Engineer: A loop histidine sits among the residues this nanobody contacts on its target, a YhcH/YjgK/YiaL family protein from Eubacteriales.

The target is: MIFSKLNGGDDLSAYPAAIQRALAYLRDTDIMSLELGRHELEGDDMFVNVMDMTTHPMEGSHPEVHKKYIDLMYWPEGGERIGVAPYLGTEPVFEARPENDISLLEDVANECMLVATPGCFGIFFPWDAHRPALMLGDAPATSRKVVVKISMALLAR

The starting binder is: QVQLQESGGGLVQAGGSLRLSCAASAATFSRYGMGWYRQAPGKERAAAAAAGPRGKTSAADSVKGRFTISRDNAKNTVYLQMNSLKPEDTAVYYCAALNTLENSRFYWGQGTQVTVSS

Predicted complex (target, then binder):
């Protein structure tokens, strides 16, 4: 898991090349001008989901994991809290939808809370269980969010 | 598809108690996160209390110790016990179900009015 600022002090040359391309796209694109939905960057190997995300309470939520894709989340506005925990592969599954590359877990151990604000990005690998879209305060809020899906195949050699 | 029907609102004196009920029509009620939300005139709808399907609960700081959420999965019903009511608790109270599998979709009831007089 990596959590940082898009225009912060990161040395991007230390990141895998596919992640560097995704971050460069986010820096160079007016995200607020994009239509909602899927935008292909490198076919099914890399695409962007543009959404209006509504935050919710932690109760009734589930941590999630993906096998094929890395999630690179970016918040051009608004924000959320995100739970993150190491995925051990033994956690009880609430529901799996392999056709959508997602498994919802019942719960996780060692969950830490990230506070995402505008300009933050988060990178969640297949070994990072994450619980997104949690309210920052006590009210649901809707804001623009993007998730770049990066195939693990782009990282493998 | 979830349909929600609140009941139990009304007028109550400050310091009094009310119990709200929310009946759900969904066969899969036990899979949803359930919550009570409130909206005073001119304000955003805010969470008052929430209950996960496994029984974890929370309450907003403004109502902690006074409001208790509970759920009965056998009856597809969620309750809000409101004690030590204050005039500031006057609002329309909404029951909500959360489905995180459908892009965090909320299903809302029509609301029930609670009015707390001094």
């Amino acid at each position: 898991m990596i959590f940082s600022k898009l225009n912060g002090g990161d040395d991007l040359s230390a990141y895998p090349a596919a992640i560097q391309r995704a971050l460069a796209y986010l820096r160079d694109t007016d995200i607020m001008s994009l239509e909602l939905g899927r935008h292909e960057l490198e076919g099914d190997d890399m695409f962007v989901n543009v959404m209006d995300m509504t935050t919710h309470p932690m109760e009734g939520s589930h941590p999630e994991v993906h096998k094929k894709y890395i999630d690179l989340m970016y918040w051009p506005e608004g924000g959320e809290r995100i739970g993150v925990a190491p995925y051990l592969g033994t956690e009880p599954v609430f529901e799996a939808r392999p056709e959508n590359d997602i498994s919802l877990l019942e719960d996780v151990a060692n969950e830490c809370m990230l506070v995402a604000t505008p300009g933050c990005f988060g990178i969640f690998f297949p070994w990072d269980a994450h619980r997104p879209a949690l309210m920052l305060g006590d009210a649901p809020a809707t804001s623009r969010k993007v998730v770049v899906k990066i195939s693990m195949a782009l990282l493998a050699r | 598809q979830v349909q929600l029907q609140e009941s139990g609102g009304g007028l109550v004196q400050a310091g009094g108690s009310l119990r709200l009920s929310c009946a759900a029509s969904a066969a899969t009620f036990s899979r949803y996160g359930m919550g009570w939300y409130r909206q005073a005139p001119g304000k955003e709808r805010a969470a008052a209390a929430a209950a996960g399907p496994r029984g974890k609960t929370s309450a907003a700081d403004s109502v902690k110790g006074r409001f208790t959420i509970s759920r009965d999965n056998a009856k597809n019903t969620v309750y809000l016990q409101m004690n030590s009511l204050k005039p500031e608790d006057t609002a329309v109270y909404y029951c909500a179900a959360l489905n995180t599998l459908e892009n965090s979709r909320f299903y809302w009831g029509q609301g029930t009015q609670v009015t707390v007089s001094s």

How do they meet?

Analyst: Every structure and binding outcome here is computed, not measured. Numbering is sequential along each chain, with no antibody scheme. The binder's CDR3 contacts that histidine, target His56, while CDR1 and CDR2 form salt bridges and the framework rests against target loops. This design is our first reference, the best so far, on which mutations are made and judged.

Engineer: The first trial is Arg54Asn in CDR2. What happens?

Analyst: Arg54 forms a salt bridge with target Glu106. The mutation is predicted to be damaging. No reliable pose emerges, but a shorter, neutral side chain cannot keep that charge pairing, which may explain the loss.

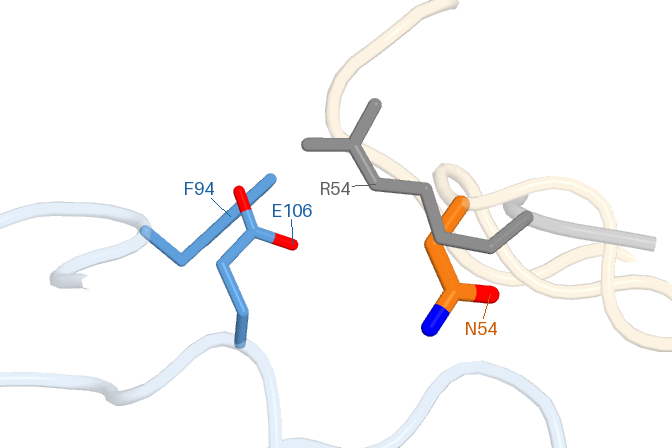
Arg54Asn is shown with the old side chain gray, the new one orange, and target Phe94 and Glu106 blue. Only one of the repeated predictions is pictured each time, with dashes for its possible hydrogen bonds; the text goes by what most predictions agree on, which may be fewer bonds.

Engineer: What about Gly52Asn with Thr57Glu, both in CDR2?

Analyst: Both original residues graze target Glu59, and Gly52 also brushes Gly60. The pair is predicted to be severely damaging, and its placement is uncertain. Crowding at 52 or repulsion between glutamates could be responsible.

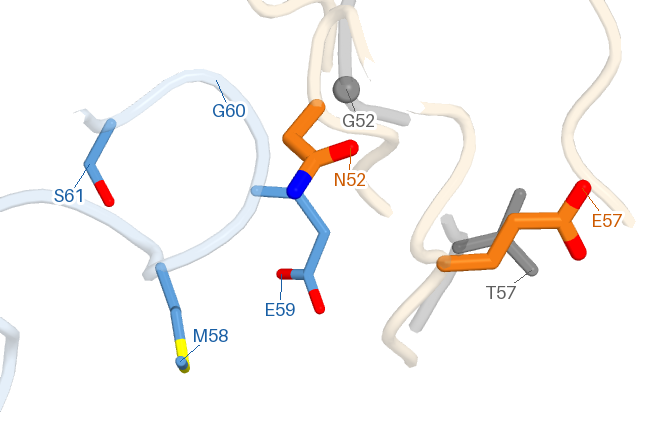
Gly52Asn and Thr57Glu are overlaid on the reference pose beside target Glu59 and Gly60.

Engineer: And Arg31Thr in CDR1 with Phe106Leu in CDR3?

Analyst: Arg31 lies against target Phe94 and pairs with Glu95, while Phe106 contacts target Thr54, His56 and Pro140. Together the mutations are predicted to be damaging. Without a dependable pose, a lost salt bridge and reduced packing both remain possible causes.

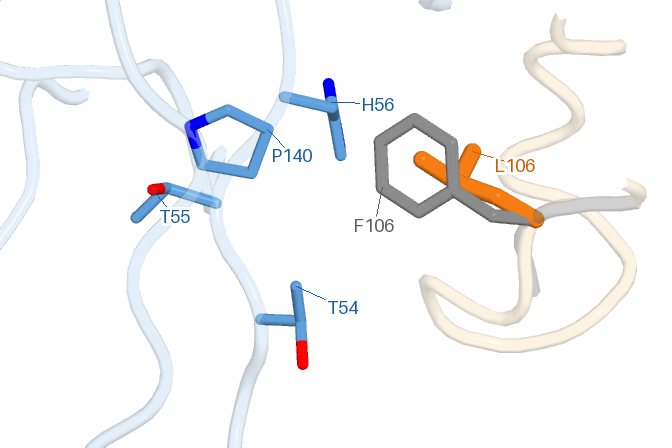
Phe106Leu is overlaid on the reference pose near target Thr54, His56 and Pro140.

Engineer: How does Arg31Trp fare alone?

Analyst: It replaces the same partner of target Phe94 and Glu95, and is predicted to be strongly damaging. The new contacts are unclear. Both replacements at 31 remove a positive charge, so the Glu95 salt bridge plausibly matters.

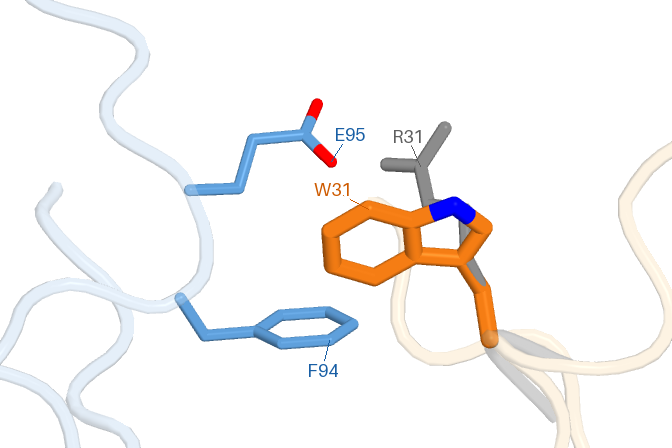
Arg31Trp is overlaid on the reference pose beside target Phe94 and Glu95.

Engineer: What does Thr57Val with Leu101Phe do?

Analyst: Thr57 skims target Glu59, and Leu101 in CDR3 rests against target Arg97 and Leu104. This trial is predicted to be highly damaging and yields no trustworthy pose. The ring may fit poorly where leucine sits, though valine could contribute.

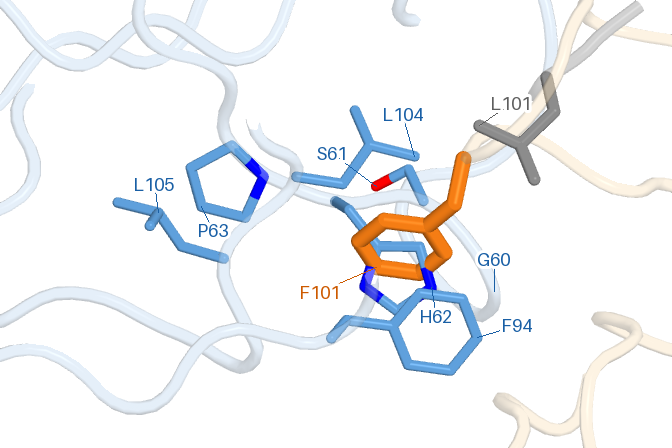
Leu101Phe is overlaid on the reference pose near target His62, Phe94 and Leu104.

Engineer: What about Gly33Thr in CDR1?

Analyst: Gly33 lightly touches target Glu59 and Gly60. Threonine there is predicted to be damaging. The geometry is unresolved, but a branched side chain may crowd the target loop or restrict the binder's backbone.

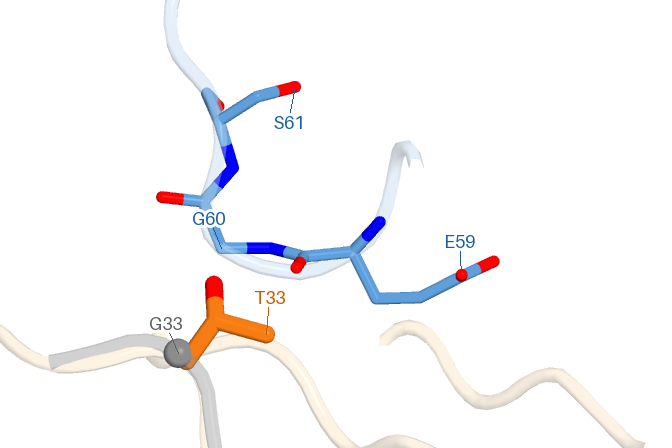
Gly33Thr is overlaid on the reference pose by target Glu59, Gly60 and Ser61.

Engineer: And Gly52Ala?

Analyst: Gly52 brushes the same target residues, Glu59 and Gly60. Adding a methyl group is predicted to be damaging, with no convincing pose. Glycine may allow a close approach or a backbone shape that other residues disfavor.

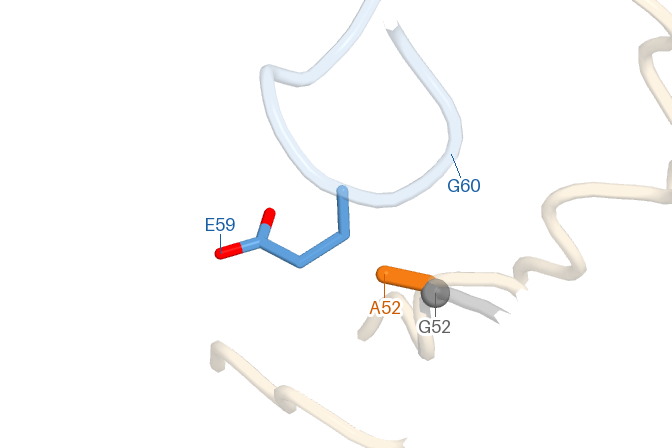
Gly52Ala is overlaid on the reference pose beside target Glu59 and Gly60.

Engineer: How about Gly33Arg with Ser104Gly?

Analyst: Gly33 borders target Glu59 and Gly60, and Ser104 in CDR3 hydrogen-bonds to target His56. The combination is predicted to be damaging. Its placement is doubtful, so bulk at 33 and the missing hydroxyl at 104 are only candidate explanations.

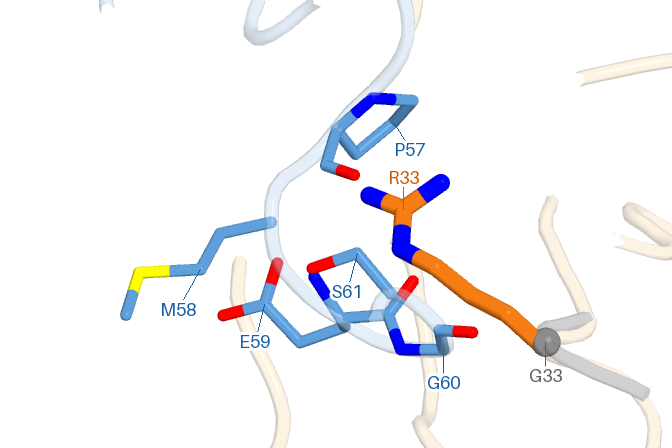
Gly33Arg is overlaid on the reference pose along target Pro57 through Ser61.

Engineer: What comes of Lys56Phe with Leu101Phe?

Analyst: Lys56 in CDR2 forms a salt bridge with target Asp107, and Leu101 contacts target Arg97 and Leu104. The effect is predicted to be severely damaging, with no settled pose. Losing the charge pair, enlarging residue 101, or both could account for it.

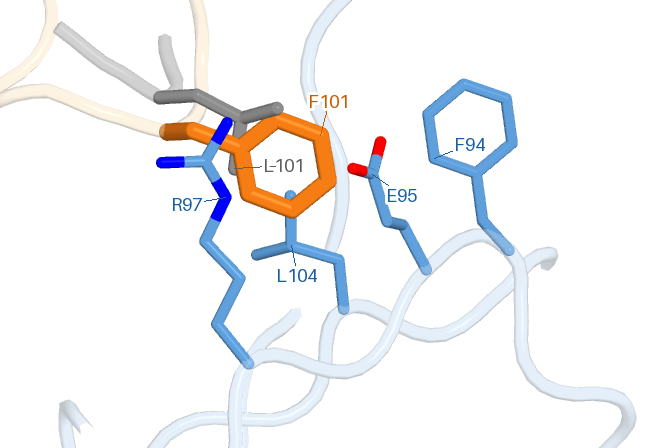
Leu101Phe is shown with target Phe94, Glu95, Arg97 and Leu104.

Engineer: And Ser58Tyr in CDR2?

Analyst: Ser58 touches target Glu59 and hydrogen-bonds to it. Tyrosine is predicted to be strongly advantageous, and this design becomes the reference. Tyr58 lies against Glu59 without the hydrogen bond. Binder Ala46 gains target Ala139, while binder Arg31 and Ala50 lose packing on target Phe94 and Glu59, respectively. The broad ring probably covers the glutamate better than serine can.

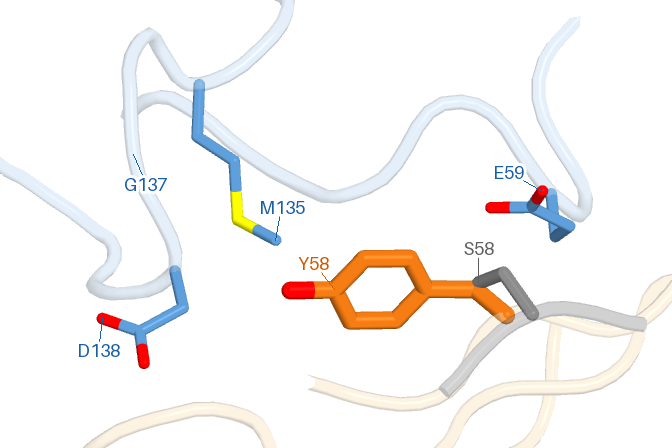
Ser58Tyr is shown with target Glu59, Met135 and Asp138.

Engineer: With Tyr58 carried forward, what do Asn103Gln and Ser104His do in CDR3?

Analyst: Asn103 has no consistent target contact, and Ser104 hydrogen-bonds to target His56. The pair is predicted to be advantageous, so both join the reference. His104 keeps that bond and nestles against target Met53, His56, Pro132 and Ala133, while Gln103 only grazes target Met51 and Met53.

Elsewhere, binder Arg31 and Leu101 gain packing on target Glu95, and binder Pro53 on target Phe94. Binder Ala46 loses target Ala139, and Phe106 loses target Pro140. Histidine's mix of packing and hydrogen bonding may help, but this trial cannot divide the credit.

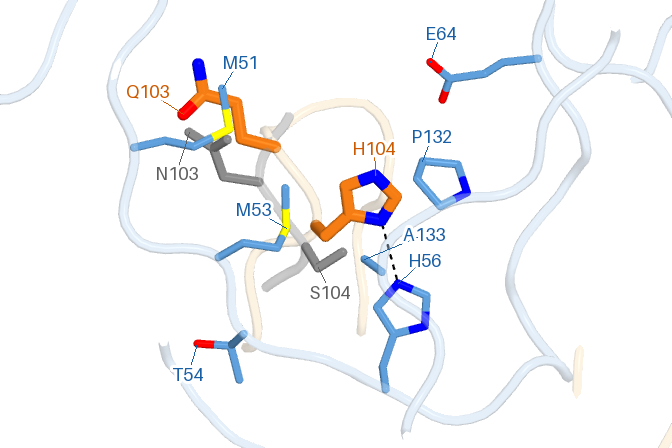
Ser104His and Asn103Gln are shown with target Met51, Met53, His56, Pro132 and Ala133.

Engineer: What about His104Tyr?

Analyst: His104 bonds to target His56 and contacts Met53, Pro132 and Ala133. Its replacement is predicted to be highly damaging. The pose shifts, with Tyr104 lying against target Met51 and Met53 and making a backbone hydrogen bond to Thr54. Binder Thr100 loses target Ser61, and Leu101 loses target Ile102. Tyrosine seems too long for histidine's niche.

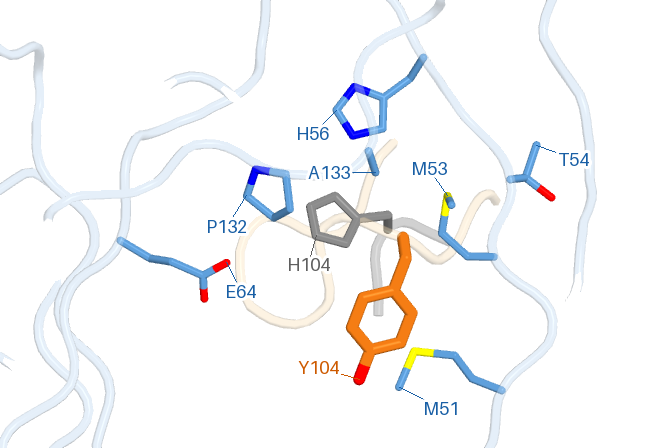
His104Tyr is shown with target Met51, Met53, Thr54 and His56.

Engineer: And Phe106Leu by itself?

Analyst: Phe106 now touches target Thr54 and His56. Leucine is predicted to be tolerated, with essentially no change, and the reference keeps phenylalanine. Leu106 retains Thr54, and binder Leu98 gains target Ser61. The ring appears dispensable, which points toward Arg31Thr in the earlier pairing, although the background differs.

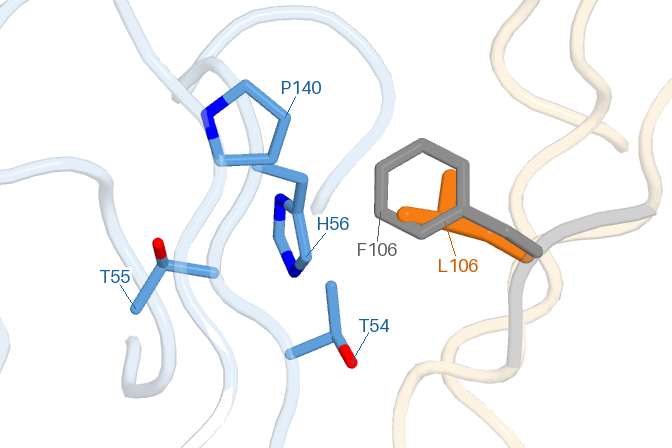
Phe106Leu is shown with target Thr54, His56 and Pro140.

Engineer: How does Pro53Tyr in CDR2 fare?

Analyst: Pro53 rests on target His62 and Phe94. The mutation is predicted to be tolerated but neutral, so it is not carried forward. Tyr53 finds no lasting contact, while binder Ala46 regains target Ala139. Proline's packing may contribute little.

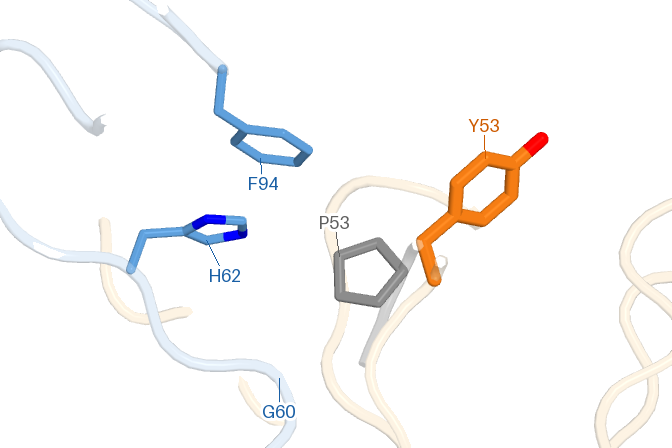
Pro53Tyr is shown with target Gly60, His62 and Phe94.

Engineer: What does His104Gly do?

Analyst: It removes the ring that sits among target Met53, His56, Pro132 and Ala133. That is predicted to be severely damaging, and no reliable pose remains. Gln103 is still present, so the result suggests that histidine's own packing and hydrogen bond matter.

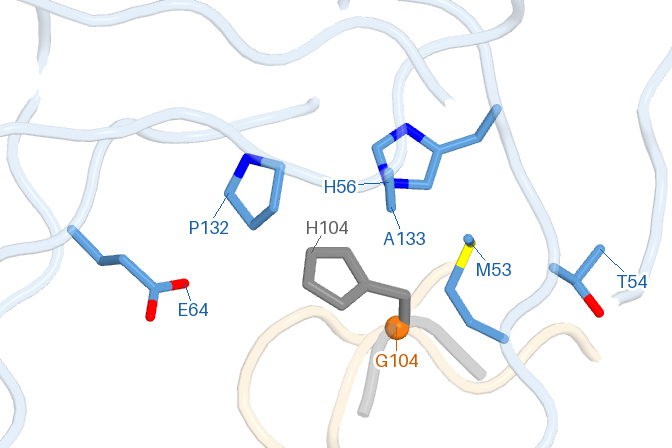
His104Gly is shown with target Met53, His56, Pro132 and Ala133.

Engineer: And Leu101Lys?

Analyst: Leu101 lies against target Glu95, Arg97, Ile102 and Leu104. Lysine is predicted to be strongly damaging. Its position is uncertain, but a positive charge probably suits neither the hydrophobic side chains nor Arg97.

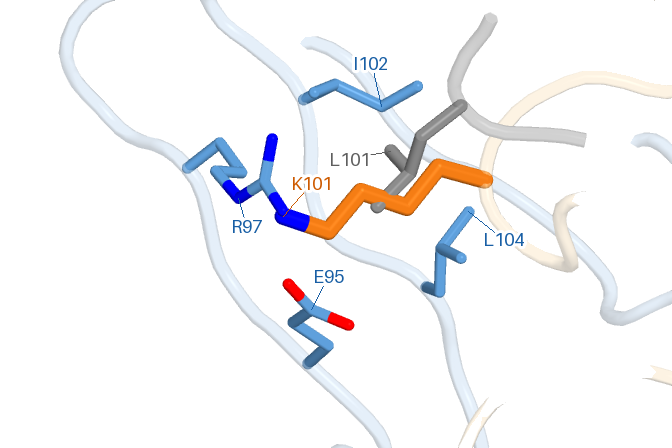
Leu101Lys is overlaid on the reference pose among target Glu95, Arg97, Ile102 and Leu104.

Engineer: What about Tyr58Ala with Leu101Phe?

Analyst: Tyr58 covers target Glu59, and Leu101 occupies the patch just described. This trial is predicted to be highly damaging. Both new residues keep the same partners, so those contacts alone do not explain it. Binder Ala47 loses target Met135, His104 loses target Met53, and Ala50 trades target Pro57 for Glu59. The fit may be poorer overall, but neither mutation is isolated.

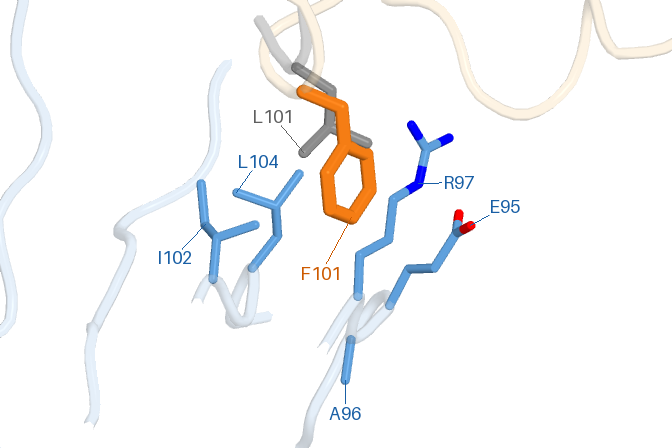
Leu101Phe is shown with target Glu95, Arg97, Ile102 and Leu104.

Engineer: And Tyr32Phe with Gly33Ser in CDR1?

Analyst: Tyr32 has no stable target contact, and Gly33 just brushes target Gly60. The pair is predicted to be damaging. Neither new residue holds a contact, while binder Arg31 loses packing on target Glu95, and Ala46 on target Asp138. An indirect effect on loop shape is possible.

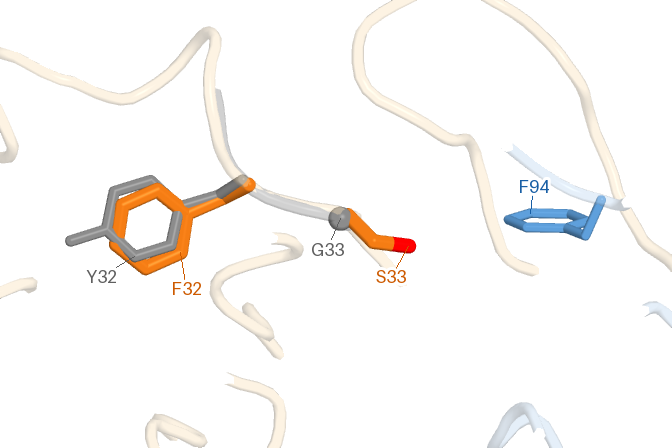
Gly33Ser and Tyr32Phe are shown with target Phe94, the earlier binder overlaid on the new pose.

Engineer: Which design is best overall?

Analyst: The one carrying Ser58Tyr, Asn103Gln and Ser104His. It is predicted to be far better than the start, with moderate confidence in the modelled interface.

Its sequence is: QVQLQESGGGLVQAGGSLRLSCAASAATFSRYGMGWYRQAPGKERAAAAAAGPRGKTYAADSVKGRFTISRDNAKNTVYLQMNSLKPEDTAVYYCAALNTLEQHRFYWGQGTQVTVSS

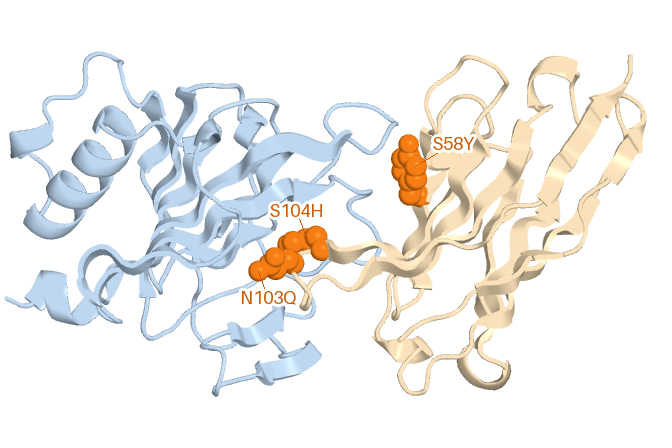
The final complex shows the target pale blue and the binder pale orange, with side chains changed from the start as orange spheres.

Engineer: What does this target want from a binder?

Analyst: The predictions favor tyrosine at binder position 58 against target Glu59, and histidine at 104, bonded to target His56 and packed among Met53, Pro132 and Ala133. At 101 they favor leucine against target Ile102 and Leu104. They also favor positive side chains at 31, 54 and 56, facing target Glu95, Glu106 and Asp107 respectively, though 56 is only changed in a pair. The modelled framework adds Tyr37 against target Pro57 and Pro140, and a backbone bond from Ala47 to target Asp138, neither probed by mutation.

There is some freedom at binder positions 53 and 106, which tolerate tyrosine and leucine respectively. The predictions argue against removing the salt bridges, replacing the glycines at 33 and 52, or putting tyrosine or glycine at 104. At 101 they disfavor lysine and possibly phenylalanine, which appears only in damaging pairs.